Designing a minibinder against a Variovorax DUF3396 protein

A tyrosine in a loop of the target, a DUF3396 domain-containing protein from Variovorax sp., is surrounded by side chains of a 67-residue minibinder. All structures and binding effects described here come from computation rather than experiment.

Target sequence: MFDEQTLRKIADGDAHCTPCDEVRCHQAVKDFSVALEDLPNLATRTEQGSYSNFCAVYVYDPAQAVRGQDPEGSLHRSFPSLLIYFHHLAPIAALGMSSWGETLRSDGTSSSRHLGGLDLQDISSLDAVRPHSLQSRVDAALRRTAYAVQPPEYFMQFAPDWFGSSRRSEGAAPWNRLFHLFFQVVG

Starting binder: PEWKRYFPSRSIFKRAIKHHLKETGGDVRAAKEEMAAFLRERGYSSVTAESFMSDADLAAYVRANLR

The predicted pose of the binder on its target:
């Protein structure tokens, strides 16, 4: 896929290591999201974290929300989602199952959002997505972009030795796989 | 550099700096304080605004590396 020198540039955030850049990433995410939102029963939610080297897109059916209420009266709903990470500097995507949701406090004064992420156990190939109609629609939307979802086997490979454990939070296990090299975590 | 303890890459560090400078109106000290608070929420319980570099050094870094 990439030689070690290119991987090092990607990991260090060198903007000229591939034809991709952050502007093109955001445009690709927009094109992807628009293509899916034209479909009945699908919605998208895009998140760009302040510290992220990727864009996250949640693909979900608003009608499939899981609802609940805490004993204190707070209302919450959760949207099971297909979550796709689009890397800022390489045409690499990761895909897996996750969720996002919101909570309305019992006193009605505020709401908050909860964003699921991906880790290695969540990563799926596109051909494992259910239902099959979602699979083909996501594939068609991705073909409007330069991005390709890599399979779990790619992301589970060890990153090169120069990348690794110095990036984890206190007490956390090291994140030393290609997934962690591409989709970098703080904490 | 001290920031390498907390950030997986120079790119993520630059993004964090740009974000907090924007949020604080260019106030380097306040940006460092916001960054420290964010990292404490992520499990780096000992981090402070001084864990990265001095205010003068950060200002110089911003001038040299962020446009």
């Amino acid at each position: 896929m990439f030689d070690e020198q290119t991987l090092r540039k990607i990991a260090d955030g060198d903007a000229h290591c591939t034809p991709c850049d952050e502007v093109r990433c955001h445009q690709a995410v927009k094109d992807f999201s628009v293509a899916l939102e034209d479909l009945p029963n699908l919605a998208t939610r895009t998140e760009q974290g302040s510290y992220s080297n990727f864009c996250a897109v949640y693909v979900y059916d608003p009608a499939q929300a899981v609802r609940g209420q805490d004993p204190e009266g707070s209302l919450h709903r959760s949207f099971p989602s297909l979550l796709i990470y689009f890397h800022h500097l390489a045409p690499i995507a990761a895909l897996g199952m996750s969720s996002w949701g919101e909570t309305l406090r019992s006193d009605g004064t505020s709401s908050s959002r909860h964003l699921g992420g991906l880790d290695l156990q969540d990563i799926s190939s596109l051909d494992a997505v259910r239902p099959h109609s979602l699979q083909s629609r996501v594939d068609a939307a991705l073909r409007r972009t330069a991005y390709a979802v890599q399979p779990p086997e790619y992301f589970m490979q060890f990153a090169p030795d120069w990348f690794g454990s110095s990036r984890r939070s206190e007490g956390a296990a090291p994140w030393n796989r290609l997934f962690h090299l591409f989709f970098q975590v703080v904490g | 550099p001290e920031w390498k303890r907390y950030f997986p890459s120079r790119s993520i560090f630059k993004r964090a700096i740009k974000h907090h400078l924007k949020e604080t109106g260019g106030d380097v000290r306040a940006a460092k304080e916001e960054m420290a608070a964010f990292l404490r929420e992520r499990g780096y319980s000992s981090v402070t605004a001084e864990s990265f570099m001095s205010d003068a050094d950060l200002a110089a870094y911003v001038r040299a590396n962020l446009r």

That tyrosine is target Y51, contacted by binder F7, I12, A16, H20 and F38. Nearby, binder R15 forms a salt bridge with target E22, while binder P8 and Y44 reach the target's R167 loop. Each step mutates the baseline, the best design so far. Mutations always refer to the binder.

Problem 1. What does R15H/A16S do in helix 2?

Solution. The pair is predicted to destabilize the complex, and no reliable binding arrangement emerges. Baseline R15 pairs with target E22 and hydrogen-bonds to the target's S52 backbone, while A16 rests on target Y51. Shorter, mostly neutral histidine may be unable to sustain the salt bridge, though serine's added polarity could also matter.

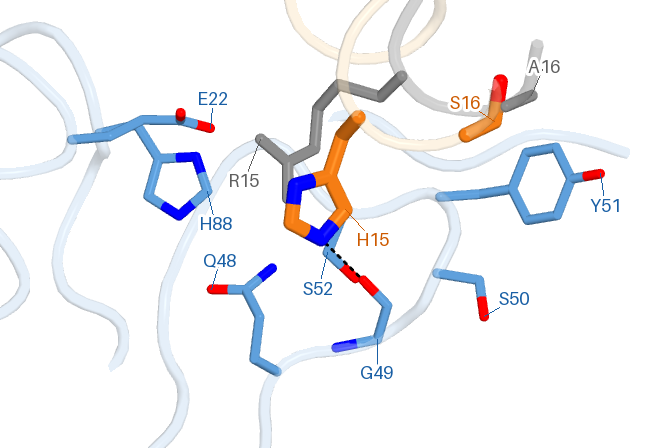
R15H/A16S near target E22, Y51 and S52, with old side chains gray, new ones orange and target residues blue. Here and below, any dashes link polar atoms that lie close in one sampled model; the text counts only contacts that most of the models share.

Problem 2. How does P8Q/R15K/R42K, spanning the first loop and helices 2 and 3, fare?

Solution. It brings a predicted loss and an uncertain placement. Binder P8 normally touches target R167 and Q184, whereas R42 only grazes the target. Glutamine gives up proline's rigidity, and lysine keeps R15's charge without its branched hydrogen-bonding group. Either could contribute.

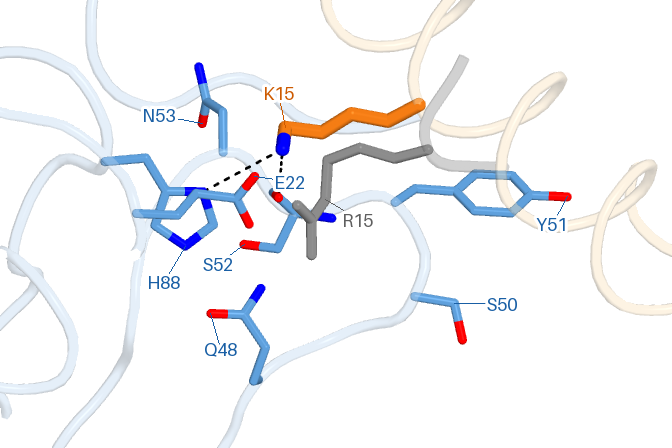
R15K with target E22, S50 and S52.

Problem 3. What follows from K4E/F38Y, in helices 1 and 3?

Solution. The mutations are predicted to stabilize the complex. Binder K4 hardly reaches the target, but E4 makes a backbone hydrogen bond to target R167, whose charge may also suit an acidic neighbor. Binder Y38 keeps the ring contact with target Y51 and adds V186, while binder P8 gains target W175. Credit cannot be divided, and both mutations enter the baseline.

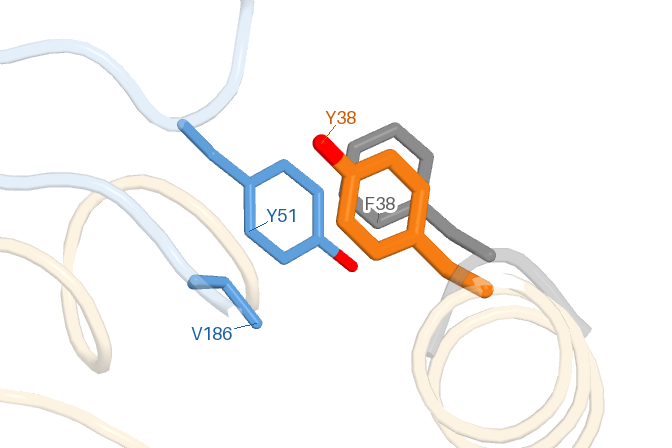
F38Y with target Y51 and V186.

Problem 4. What is the effect of A16L/R42K, in helices 2 and 3?

Solution. A large loss is predicted, with no dependable model of the complex. Binder A16 lies against target Y51, where leucine may be too bulky. The change to R42, which now rests on target V186, could also be responsible.

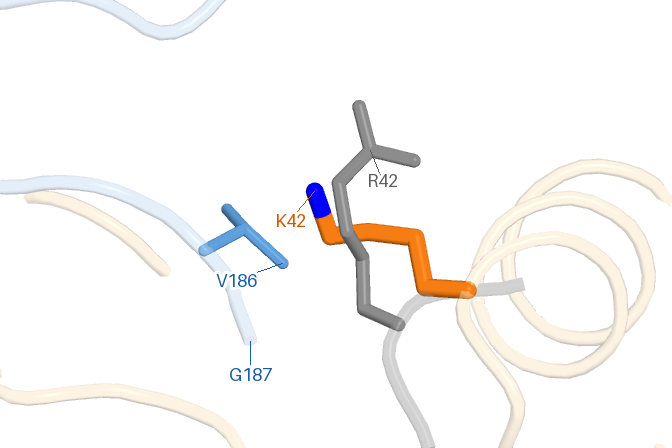
R42K with target V186 and G187.

Problem 5. How does the complex respond to F7D/S11V, in the first loop and helix 2?

Solution. It is predicted to be strongly destabilized, and the binder's position becomes unclear. Baseline F7 covers target Y51 and V186, while S11 only skims target D12 and G13. Putting aspartate's charge against those largely nonpolar side chains is a plausible cost.

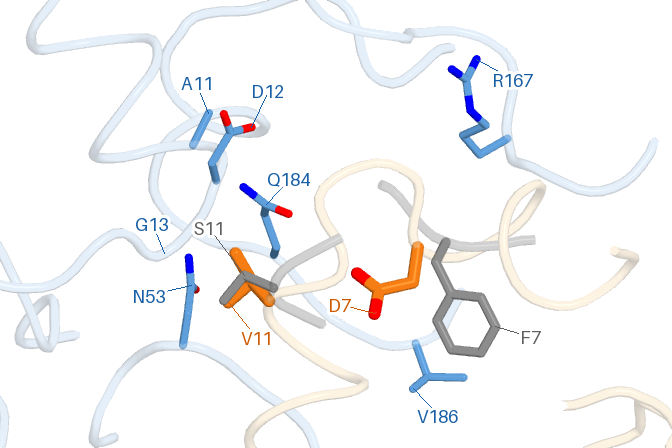
F7D/S11V with target D12, G13 and V186.

Problem 6. What does R5M/S9T/R15K do across helix 1, the first loop and helix 2?

Solution. The predicted loss is large, leaving no trustworthy arrangement. Binder R5 is peripheral, but S9 hydrogen-bonds to target Q184 and the A11 backbone, and threonine could crowd it. Every R15 replacement so far accompanies a loss, suggesting that target E22 and S52 suit arginine, although no variant isolates it.

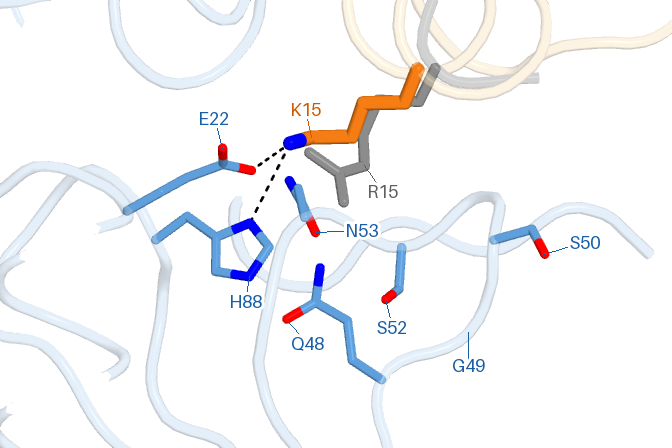
R15K with target E22, S52 and N53.

Problem 7. What happens with R5Y/Y38K/Y44K, in helix 1, helix 3 and the loop after it?

Solution. This set is predicted to destabilize the complex greatly, and its geometry is unresolved. It removes binder Y38's ring from target Y51 and V186, along with Y44's hydrogen bonds to the target's R167 and S169 backbone. A charge at the nonpolar contact of position 38 may be costly.

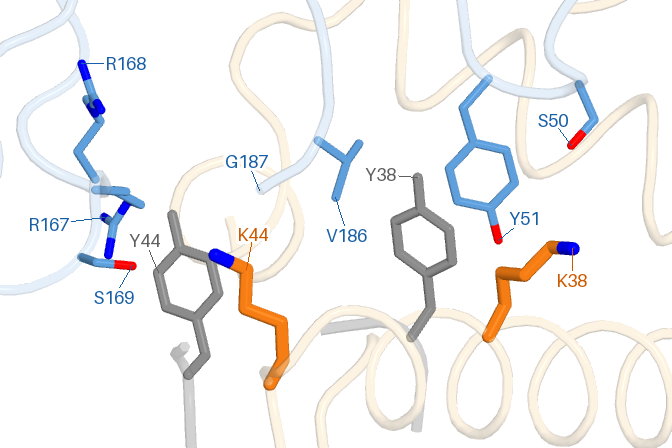
Y38K/Y44K with target Y51, R167, S169 and V186.

Problem 8. How do the loop mutations F7A/Y44K compare with the baseline?

Solution. Predicted stability is about unchanged. Both new side chains make only glancing contact, but binder R5 and Y6 gain backbone hydrogen bonds with target S169 and G187, and binder I12 reaches target V186. These may compensate, so neither ring appears indispensable. The baseline stays.

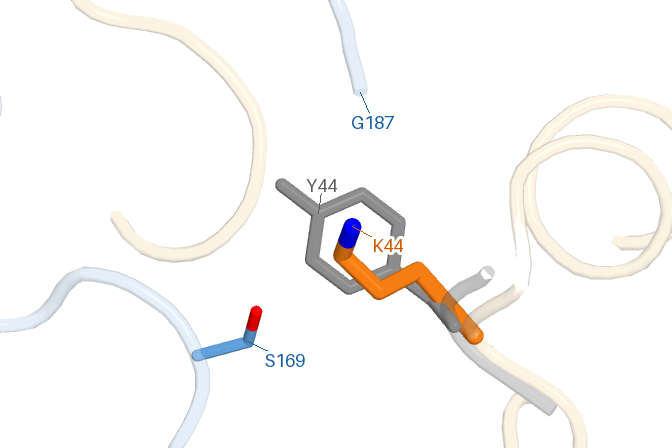
Y44K with target S169 and G187, the old binder laid onto the new pose.

Problem 9. What comes of F7L/S11T, in the first loop and helix 2?

Solution. The result is a predicted loss. Binder L7 keeps target Y51 but loses V186, and R15 no longer lies against target S52, although T11 gains a hydrogen bond to the target's G13 backbone. Since step 8 tolerates alanine at position 7, reduced size alone does not explain this.

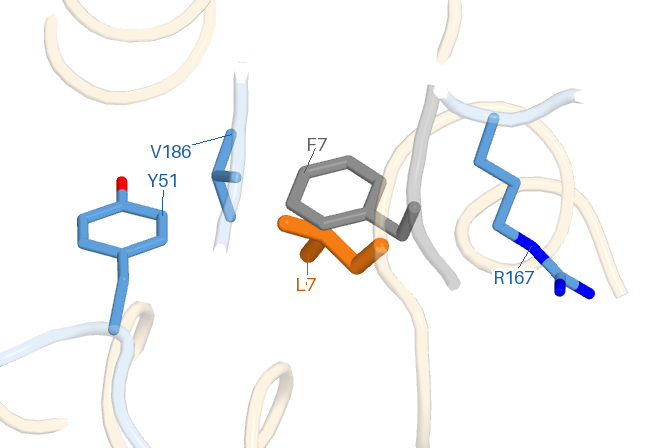
F7L with target Y51, R167 and V186.

Problem 10. What does P8I/L39K do in the first loop and helix 3?

Solution. Strong destabilization is predicted, with no clear placement. Baseline P8 nestles against target W175, Q184 and V185, and branched isoleucine may distort that fit. Binder L39 scarcely meets target V186, so lysine there might instead disturb the binder's own fold.

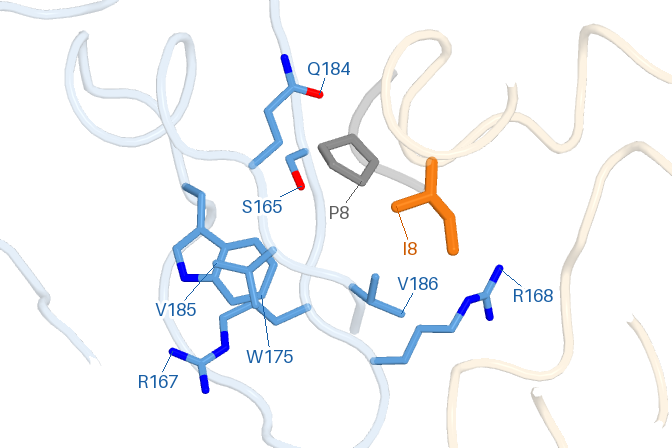
P8I with target W175, Q184 and V185.

Problem 11. How does R10Q/Y44E, in helix 2 and the loop after helix 3, fare?

Solution. It yields a predicted gain. Binder position 10 loses a faint contact with target D12, and E44 keeps only target S169 from tyrosine's partners. Elsewhere, binder Y38 now hydrogen-bonds to the target's V186 backbone, M35 meets target Y51, and R42 shifts to target G187. Helix 3 may sit better, and glutamate may suit the target's nearby arginines, though no salt bridge appears. Both mutations are carried forward.

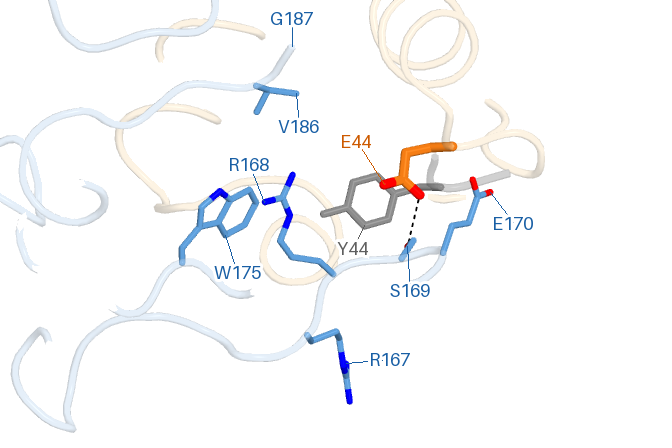
Y44E with target R167, R168, S169 and G187.

Problem 12. What is the effect of Y38F/L39F/E44R, in and just after helix 3?

Solution. A large predicted loss follows. Binder F38 still touches target Y51 and V186 but lacks the hydroxyl for the backbone hydrogen bond. Binder F39 gains target V186, while R44 has no lasting contact. The missing hydroxyl and the reversed charge are both candidate causes.

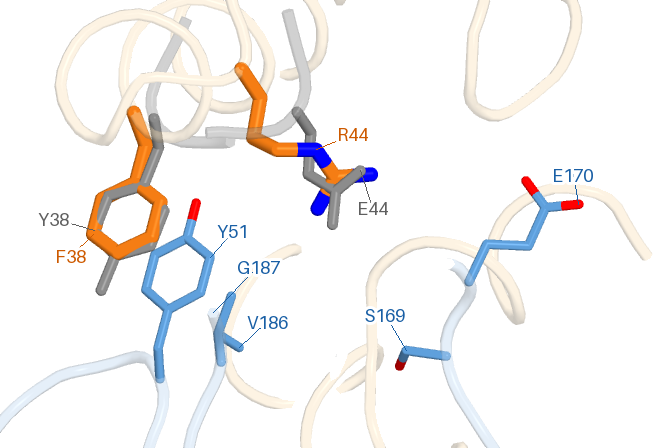
Y38F/E44R with target Y51, S169 and V186.

Problem 13. What happens with M35L/Y38H/E44R, in the same region?

Solution. The complex is predicted to be much less stable. Binder L35 and H38 still touch target Y51, but the smaller histidine loses target V186, and binder H19 loses its hydrogen bond to target S50. New hydrogen bonds from binder R44 to target S169 and G187 apparently cannot compensate.

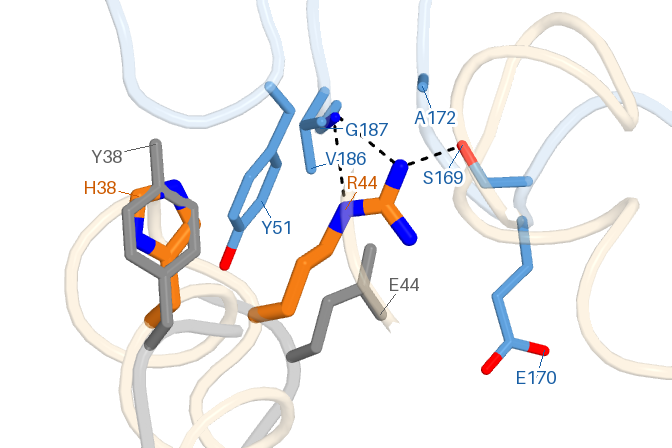
Y38H/E44R with target Y51, S169, V186 and G187.

Problem 14. What do the loop mutations P8A/E44Q do?

Solution. They are predicted to destabilize the complex sharply. Binder A8 retains target W175 and Q184 and adds a backbone hydrogen bond with V185, while Q44 trades target S169 for a hydrogen bond to G187. However, binder I12 leaves target S52 and N53. Losing proline's rigidity or glutamate's charge may shift the binder.

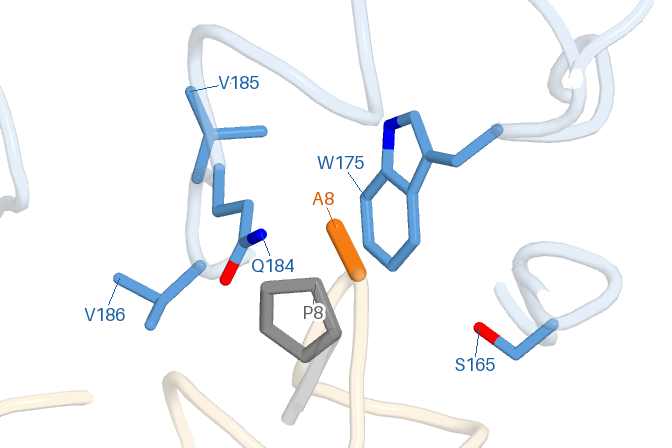
P8A with target W175, Q184 and V185.

Problem 15. How does F7L/Y38I/E44D, spanning helix 3 and two loops, compare?

Solution. The predicted loss is severe, and no convincing arrangement remains. Both binder rings contacting target Y51 and V186 become aliphatic, and position 38 loses its hydroxyl, which may undermine this patch. Aspartate keeps the charge beside target S169 but shortens the reach.

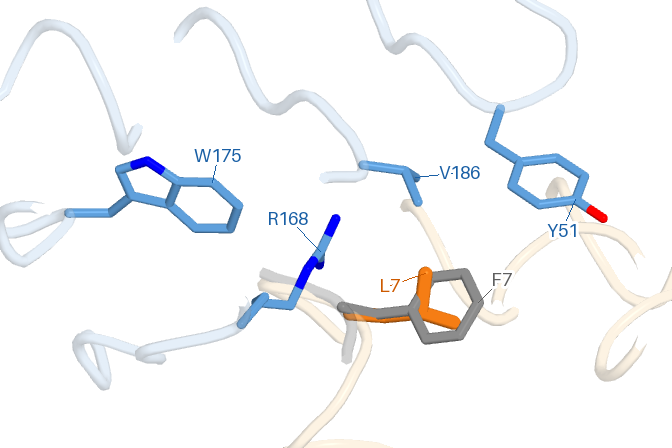
F7L with target Y51, W175 and V186.

Problem 16. What follows from F7L/I12H, in the first loop and helix 2?

Solution. Marked destabilization is predicted, with the binder's placement in doubt. Baseline I12 fits among target Y51, S52, N53 and Q184, where a flat, polar histidine may fit poorly. F7L also features in other losses, so the blame remains uncertain.

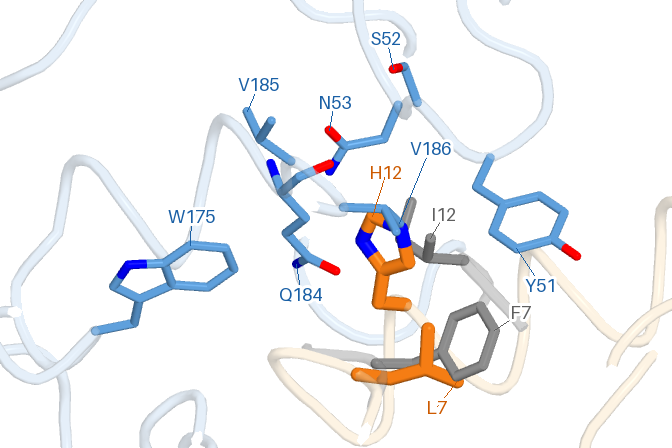
F7L/I12H with target Y51, S52, N53 and Q184.

Problem 17. What does Y38F/E44L/S45A do in helix 3 and the following loop?

Solution. It produces a large predicted loss. Binder L44 keeps target S169, and position 45 has no persistent contact before or after. As in step 12, binder F38 keeps its nonpolar contacts but loses the hydrogen bond to target V186. Both steps also remove E44's charge, so the hydroxyl's importance remains an inference.

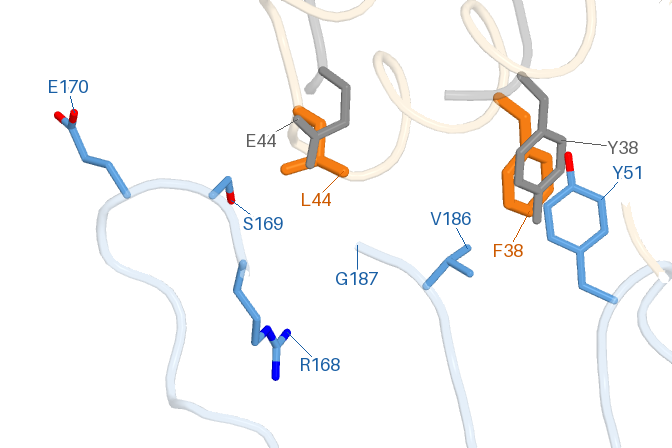
Y38F/E44L with target Y51, S169 and V186.

Problem 18. What is the effect of I17L/R42V/D57E, in helices 2, 3 and 4?

Solution. These mutations are predicted to stabilize the complex and are kept. Binder positions 17 and 57 stay off the interface, and V42 touches target G187 as arginine does. Binder R15 gains contact with target S50, and A16 forms a backbone hydrogen bond with it, while binder M35 leaves target Y51. Helix 2 may settle more closely, but the contacts do not reveal which mutation is responsible.

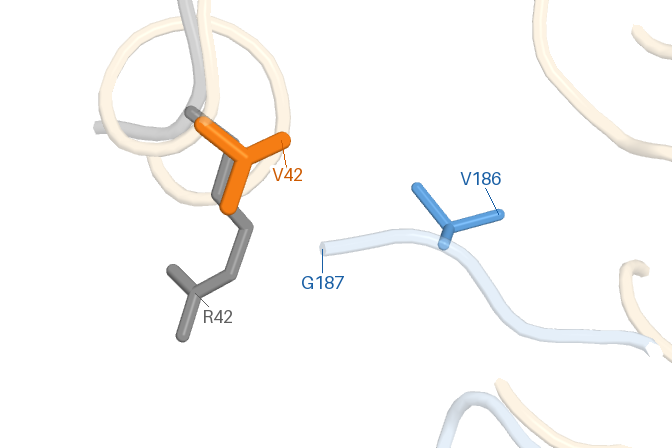
R42V with target V186 and G187.

The best design overall comes from step 18 and carries K4E/R10Q/I17L/F38Y/R42V/Y44E/D57E. Its interface is modelled with confidence, and it shows a large predicted gain over the start.

Final binder: PEWERYFPSQSIFKRALKHHLKETGGDVRAAKEEMAAYLREVGESSVTAESFMSDAELAAYVRANLR

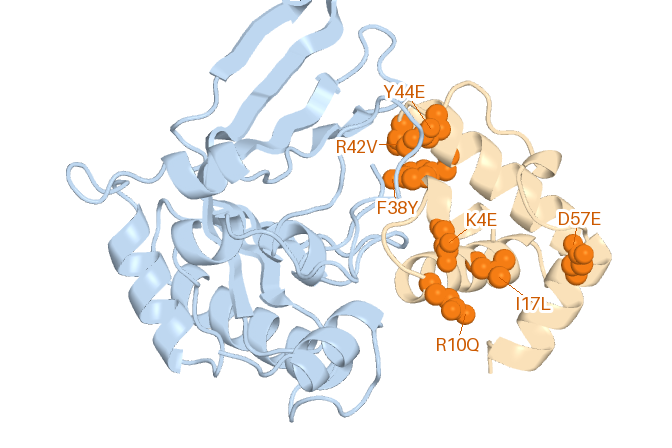
The final complex, with the target pale blue, the binder pale orange and side chains that differ from the start as orange spheres.

The predictions favor a binder that encloses target Y51 with nonpolar I12, small A16 and the rings of F7 and Y38, with H20 and H19 hydrogen-bonding to target Y51 and S50. They favor arginine at binder position 15 for target E22 and S52, proline at 8 against target W175 and Q184, and serine at 9 to hydrogen-bond with Q184. Tyrosine at 38 offers both a ring and a hydrogen bond to the target's V186 backbone. At the edge, valine suffices at 42, and glutamate is favored at 44 despite having no steady contact in the final model.

The predictions discourage charge at binder positions 7 and 38, leucine at 7, bulk at 16, and replacing P8, I12 or R15. Extra hydrogen bonds do not reliably offset disturbed contacts around target Y51. Because every step combines mutations, each single-position preference remains an inference.